# Minibinder mutations against a DUF4242 domain-containing protein

The target is a DUF4242 domain-containing protein from Bacillales.

Target sequence: LTHGYFIVEANDEAEAKQFLTEADISIQLVKEVRLVGKDLDEVKNGDAHVDYLVTWNIPEGITMDQYLARKKKNSVHYEEVPEVEFKRTDVCEDMSKCICLYNAPDEEAVRRARKAVDTPIDGIEKL

Starting minibinder sequence: QRLRPNRRNLSPRQARRVERFLRRLEARFGPERIRPFGPLFGPASPRPLFSDRPRFLAEVSVR

This is the structural model for those sequences.
């Protein structure tokens, strides 16, 4: 079983789900996300290349405000792993899951960066 | 620029399935509204991903 991720711009969830009838492809999740950690202008103007996608299934009980505060507090620690570039985070509006994107020389560097910012990994994929 | 299956990670059968899915996805949304990530999908165009439209993360799998 092989899986993948994409983000689509849509007016609402119903439009985003219109592709869901394909029998050969199983849809595991479709959820609205918010960009965090970078603003939209930074993402639009930056290099689009991304090496790794990391997923974390967020434990119940963490609010968006708590998530954002924790991320702001911990993000300074990316400086401890200078070979890794944090690119962006997209977090589900329902607080169930986030994805974080990185450039890095290898997977171990990404794992060191996640440890430095004290953030779990439930999945890590080379892009 | 068309979205492509990542054939390095897929069997020929899986790649055909992913190809059909990508064609439907592009037909529904247009390529400018989609940013695929791996490992099912080949290198994406380095286009800026986002406007002020709402954005939706999709996780999919192929057998």
């Amino acid at each position: 079983l092989t899986h993948g991720y994409f983000i689509v711009e849509a007016n609402d969830e119903a439009e985003a789900k219109q592709f869901l009838t394909e029998a050969d492809i199983s849809i595991q999740l479709v959820k609205e996300v918010r960009l965090v950690g970078k603003d939209l202008d930074e993402v639009k103007n930056g290099d689009a290349h991304v090496d790794y996608l990391v997923t974390w299934n967020i434990p119940e009980g963490i609010t968006m405000d708590q998530y954002l505060a924790r991320k702001k507090k911990n993000s300074v620690h990316y400086e401890e792993v200078p070979e890794v570039e944090f690119k962006r985070t997209d977090v589900c509006e329902d607080m169930s899951k986030c994805i974080c994107l990185y450039n890095a020389p290898d997977e171990e560097a990404v794992r060191r960066a996640r440890k430095a910012v004290d953030t779990p990994i439930d999945g890590i994929e080379k892009l | 620029q068309r979205l492509r299956p990542n054939r390095r990670n897929l069997s020929p059968r899986q790649a055909r399935r992913v190809e059909r899915f990508l064609r439907r996805l592009e037909a529904r949304f247009g390529p400018e509204r989609i940013r695929p990530f791996g490992p099912l999908f080949g290198p994406a165009s380095p286009r800026p991903l986002f406007s002020d439209r709402p954005r939706f993360l999709a996780e999919v799998s192929v057998r």

All structures and outcomes described here are computational predictions, not laboratory measurements.

## V18L and I34Y

Val18, in the binder's helix, grazes target Ile25, while Ile34, in its first strand, rests against target Phe6. With both mutations, the variant underperforms the starting design in silico. Leu18 remains marginal, and Tyr34 contacts target Val8 instead of Phe6. The larger ring may fit poorly there, although neither mutation is tested alone.

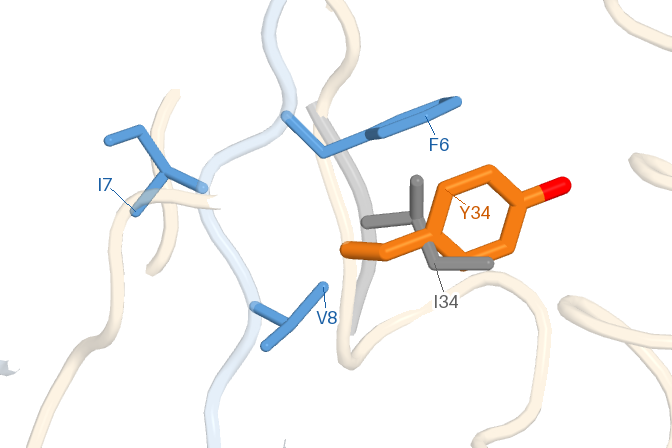
I34Y near target Phe6, Ile7 and Val8, with the old side chain gray, the new one orange and target residues blue. The close-ups each come from a single predicted structure, whose polar contacts are dashed; the description keeps to bonds found in a majority of the models.

## F56I

Phe56, in the binder's second strand, forms a backbone hydrogen bond with target Val8 and contacts Ala10, Asp12, Glu13, Ala16, Lys31 and Glu32. The mutation is expected to enhance affinity, and this variant becomes the current lead. Ile56 keeps the backbone bond and the contacts with Asp12, Glu13, Ala16 and Glu32. Beta-branched residues favor strands, so better strand geometry may outweigh the reduced reach.

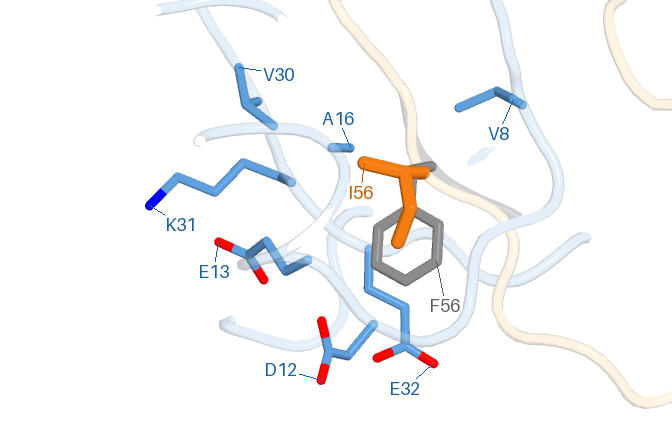
F56I with target Val8, Asp12, Glu13, Ala16, Val30, Lys31 and Glu32.

## R33A and A58S

Binder loop residue Arg33 lies against target Glu9, and second-strand Ala58 against target Phe6, each also pairing through its backbone. The variant performs on a par with the current lead in silico and is not retained. Both backbone pairings survive, and Ser58 still contacts Phe6, which may explain the tolerance.

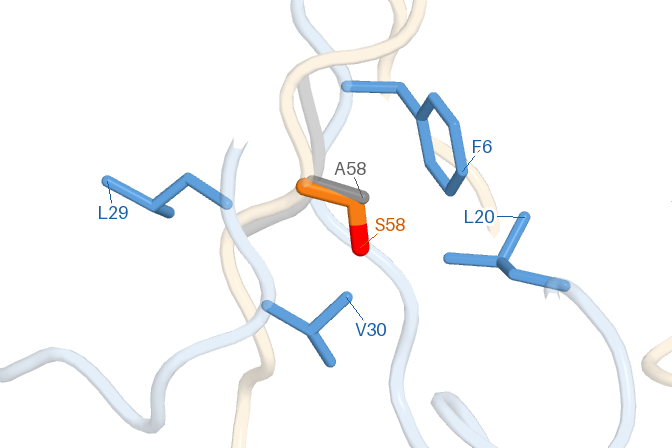
A58S with target Phe6, Leu20, Leu29 and Val30.

## V62L

Near the end of the binder, Val62 makes a backbone hydrogen bond with target Thr2. Leucine is expected to leave affinity about the same, so the current lead stands. Leu62 keeps that bond and adds no packing, suggesting that the main chain does most of the work here.

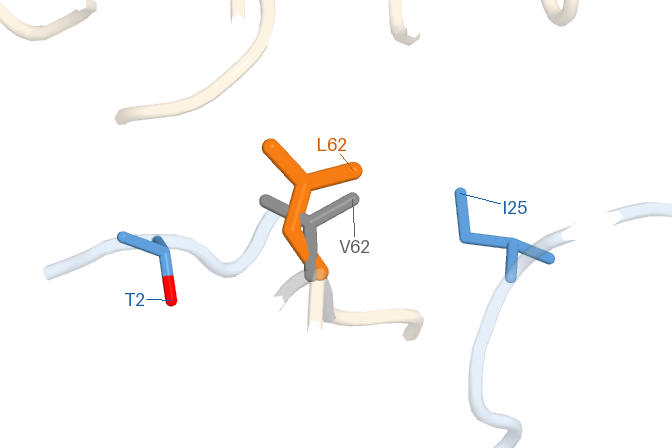
V62L beside target Thr2 and Ile25.

## L25E

Leu25 extends from the binder's helix onto target Phe6 and Phe19. Glutamate is expected to reduce affinity sharply, and the mutation is discarded. Glu25 contacts target Leu20 but neither aromatic ring, and binder Phe21 and Arg24 also lose Phe19. A carboxylate is costly to strip of water, which probably makes it a poor partner for this hydrophobic patch.

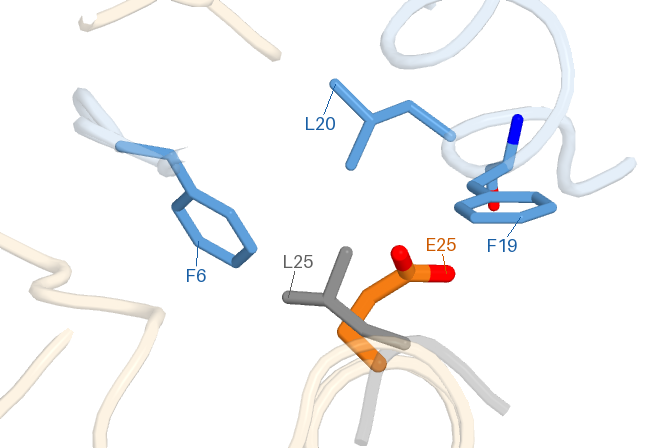
L25E with target Phe6, Phe19 and Leu20.

## L25Q and F29W

This variant replaces binder Leu25, which covers target Phe6 and Phe19, and its helical neighbor Phe29, which contacts target Val8, Ala10, Glu15 and Phe19. In silico, it underperforms the current lead. Gln25 touches Leu20 and hydrogen bonds to Glu22 and the Phe19 backbone, while Trp29 trades Glu15 for Ala16. The loss of aromatic packing at position 25 is a plausible cause, but the tryptophan may contribute.

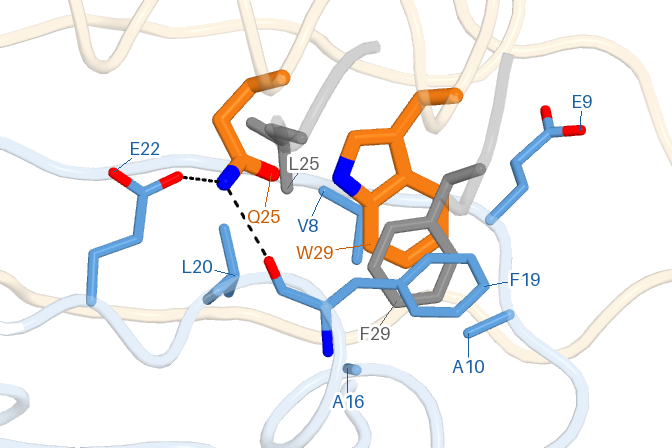
F29W and L25Q with target Val8, Glu9, Ala10, Ala16, Phe19, Leu20 and Glu22.

## F21R

Phe21, on the same face of the binder's helix, nestles among target Phe6, Phe19, Leu20, Ala23 and Ile25. A reduction in affinity is expected with arginine. Arg21 keeps only Ile25 from that group and forms a salt bridge with target Asp24, while binder Arg17 loses its own bridge to Asp24. The variant apparently gives up hydrophobic burial merely to exchange one ion pair for another.

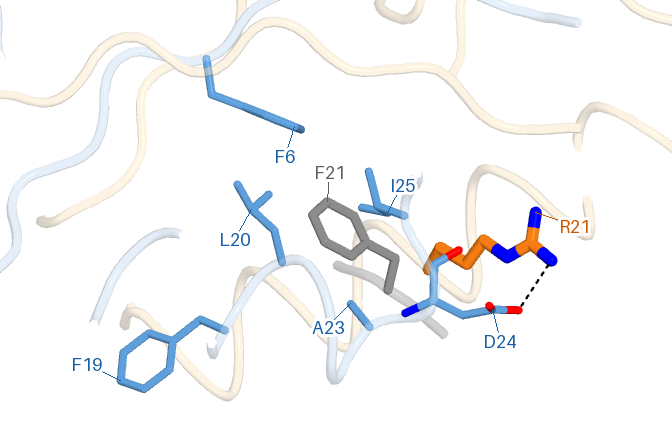
F21R with target Phe6, Phe19, Leu20, Ala23, Asp24 and Ile25.

## Q14E and L25R

In the binder's helix, Gln14 only brushes target Thr2, whereas Leu25 sits on target Phe6 and Phe19. The double mutant underperforms the current lead in silico. Glu14 has no persistent target contact. Arg25 lies along Phe19 and Leu20 and forms a salt bridge with Glu22, but leaves Phe6. Disruption of the hydrophobic patch is the likelier cause, though the mutations are not separated.

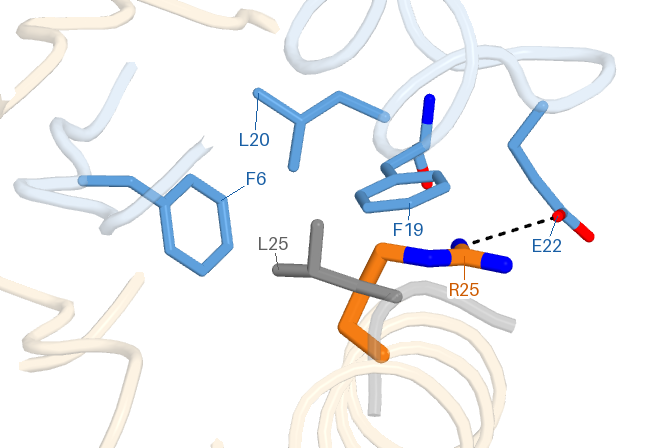
L25R with target Phe6, Phe19, Leu20 and Glu22.

## P54F

Pro54, just before the binder's second strand, pairs with the backbone of target Ala10 and contacts Asn11, Asp12 and Glu32. Phenylalanine here is expected to reduce affinity. Phe54 keeps these interactions and adds Glu13, so its own contacts do not explain the result. Proline's rigidity may help to position the strand.

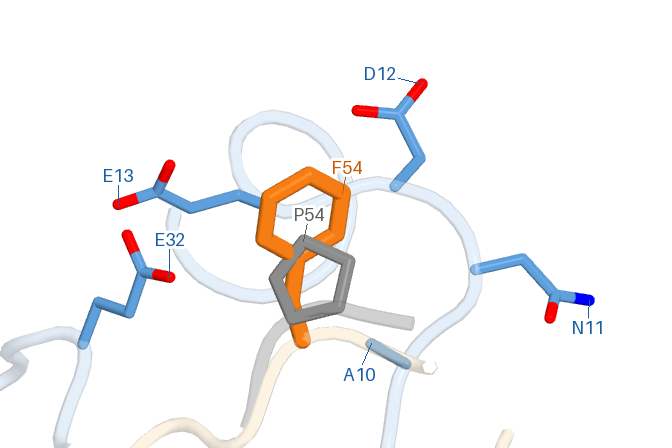
P54F with target Ala10, Asn11, Asp12, Glu13 and Glu32.

## R35E

Arg35, in the binder's first strand, engages the target through a backbone hydrogen bond with Ile7. The charge-reversed variant outperforms the current lead in silico and replaces it, carrying F56I and R35E. Glu35 preserves the bond and gains a salt bridge with target Arg88, and binder Gly38 now pairs with the backbone of target Tyr5. Charge complementarity with Arg88 is the likely source of the gain.

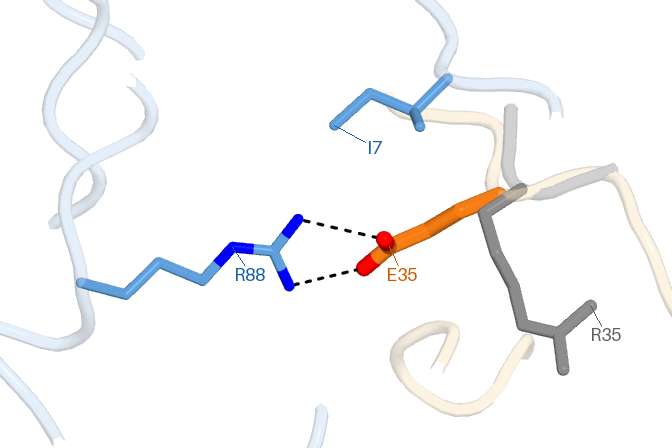
R35E with target Ile7 and Arg88.

## R33I

Binder Arg33 contacts target Glu9 and hydrogen bonds to its backbone. Substituting isoleucine is expected to reduce affinity. Ile33 keeps both interactions, leaving no clear local explanation. Because alanine was tolerated alongside A58S, the branched side chain may be more of a problem in this loop than the missing charge.

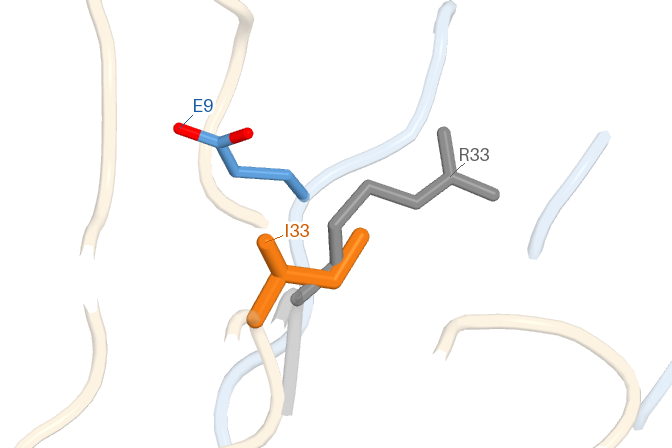
R33I beside target Glu9.

## R17H and F50I

Arg17, in the binder's helix, forms a salt bridge with target Asp24, and loop residue Phe50 lies against target Leu40 and Lys44. Little change in affinity is expected from the pair, and the current lead is kept. His17 hydrogen bonds to the Asp24 backbone, while Ile50 retains both contacts and adds Val43. Neither the bridge nor the ring appears essential, although opposing effects could cancel.

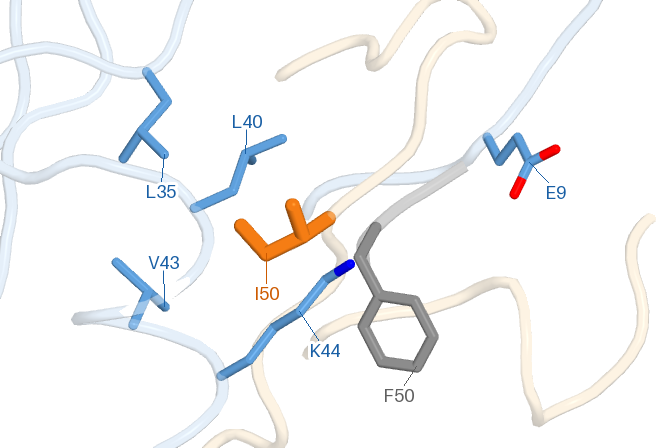
F50I with target Glu9, Leu35, Leu40, Val43 and Lys44.

## L49A and F50A

In the binder loop between the strands, Leu49 contacts target Ile7 and Glu9, and Phe50 contacts target Leu40 and Lys44. Shortening both is expected to enhance affinity, and they join F56I and R35E in the current lead. Ala49 makes a backbone hydrogen bond to Glu9, Ala50 only skims Lys44, and binder Glu35 now settles against Ile7. Less bulk may let the loop and strand sit more comfortably, but neither mutation can be credited alone.

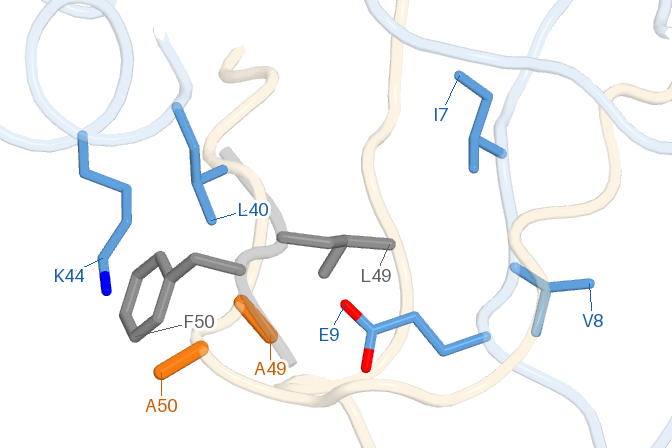
L49A and F50A with target Ile7, Val8, Glu9, Leu40 and Lys44.

## I34A

In the current lead, first-strand Ile34 makes only glancing contact with target Ile7 and Val8. The alanine variant underperforms by a wide margin in silico. Ala34 has the same slight contacts, so direct binding does not account for the loss. Isoleucine may instead support the strand or its packing against the binder's helix, which would also fit the decline with tyrosine in the V18L and I34Y variant.

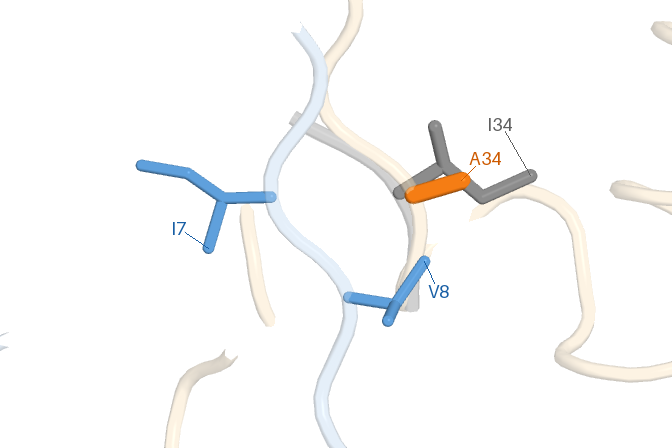
I34A near target Ile7 and Val8.

## L57I and R63G

Leu57, in the binder's second strand, contacts target Ile7, Leu29, Val33 and Ile99 and pairs with the Lys31 backbone. The terminal Arg63 barely reaches target Leu1 and Ser26. Together, the mutations are expected to reduce affinity. Ile57 keeps the pairing but packs against Lys31 in place of Leu29, and Gly63 has no lasting contact. This hydrophobic site may prefer leucine's shape, though an effect of glycine cannot be excluded.

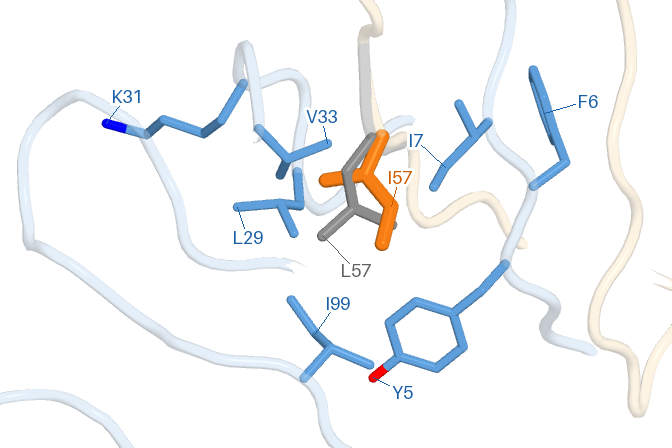
L57I with target Tyr5, Phe6, Ile7, Leu29, Lys31, Val33 and Ile99.

## F37Y and L57E

Phe37, in the binder's first strand, pairs with target Tyr5 and packs against it and Phe6, Ile7, Leu53, Arg88, Ile99 and Leu101. Binder Leu57 shares Ile7 and Ile99 and also meets Leu29 and Val33. This variant falls far short of the current lead in silico. Tyr37 gains Leu127 but loses Phe6, Ile7, Arg88 and Ile99. Glu57 stays among leucine's hydrophobic partners, with its charge near target Asp90. Both mutations add polarity to a largely nonpolar surface, and either could drive the decline.

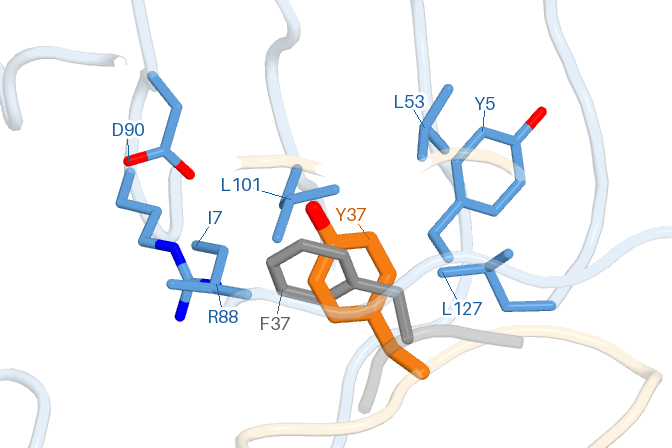
F37Y with target Tyr5, Ile7, Leu53, Arg88, Asp90, Leu101 and Leu127.

## L25R and G38S

Binder Leu25 covers target Phe6 and Phe19, and Gly38, in the first strand, pairs with the backbone of target Tyr5. The combination is expected to reduce affinity severely. Arg25 again leaves Phe6 while forming a salt bridge with Glu22, and Ser38 loses the strand pairing. The drop exceeds that of the earlier L25R variant, suggesting an added cost from serine, although the backgrounds and partner mutations differ.

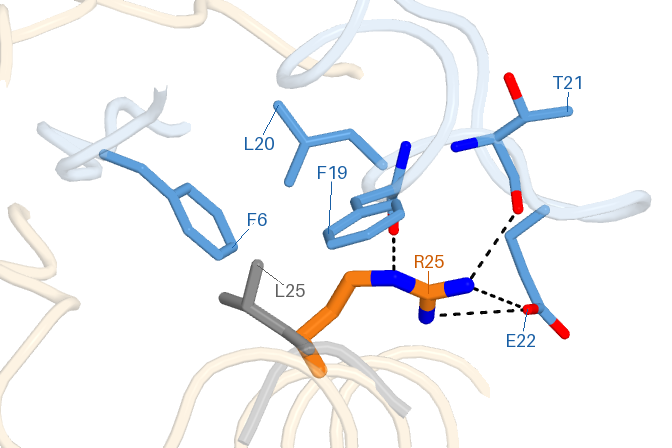
L25R with target Phe6, Phe19, Leu20, Thr21 and Glu22.

## Final design

The best design overall carries R35E, L49A, F50A and F56I. It greatly outperforms the starting design in silico, and its interface is predicted with confidence.

Final sequence: QRLRPNRRNLSPRQARRVERFLRRLEARFGPERIEPFGPLFGPASPRPAASDRPRILAEVSVR

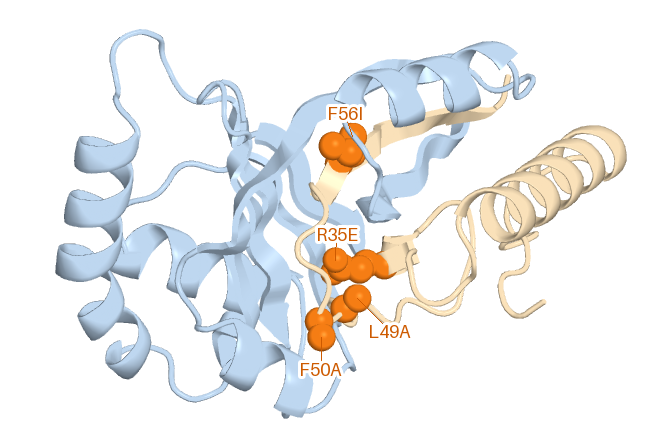
The final complex, with the target pale blue, the binder pale orange and side chains that differ from the start as orange spheres.

## What the predictions favor

The models favor a binder whose strands pair with the target's backbone. Binder Glu35, Phe37 and Gly38 follow target Ile7 and Tyr5, while residues 55 to 62 pair with both the target's N-terminal strand and its segment from Ser26 to Val33.

Hydrophobic side chains appear to anchor this framework. Binder Phe21 and Leu25 cover target Phe6 and Phe19, with Phe29 alongside, and binder Phe37 and Leu57 meet the surface around target Ile7 and Ile99. The predictions also favor glutamate at binder position 35 opposite target Arg88, isoleucine over phenylalanine at 56, and alanines together at 49 and 50. Binder Ile34 and Pro54 seem worth keeping, perhaps for structural reasons, as does Gly38.

The clearest thing to avoid is a polar or charged residue at binder position 21 or 25, where new salt bridges and hydrogen bonds do not rescue predicted affinity. Added polarity at 37 and 57 together, and isoleucine at 33, are also disfavored.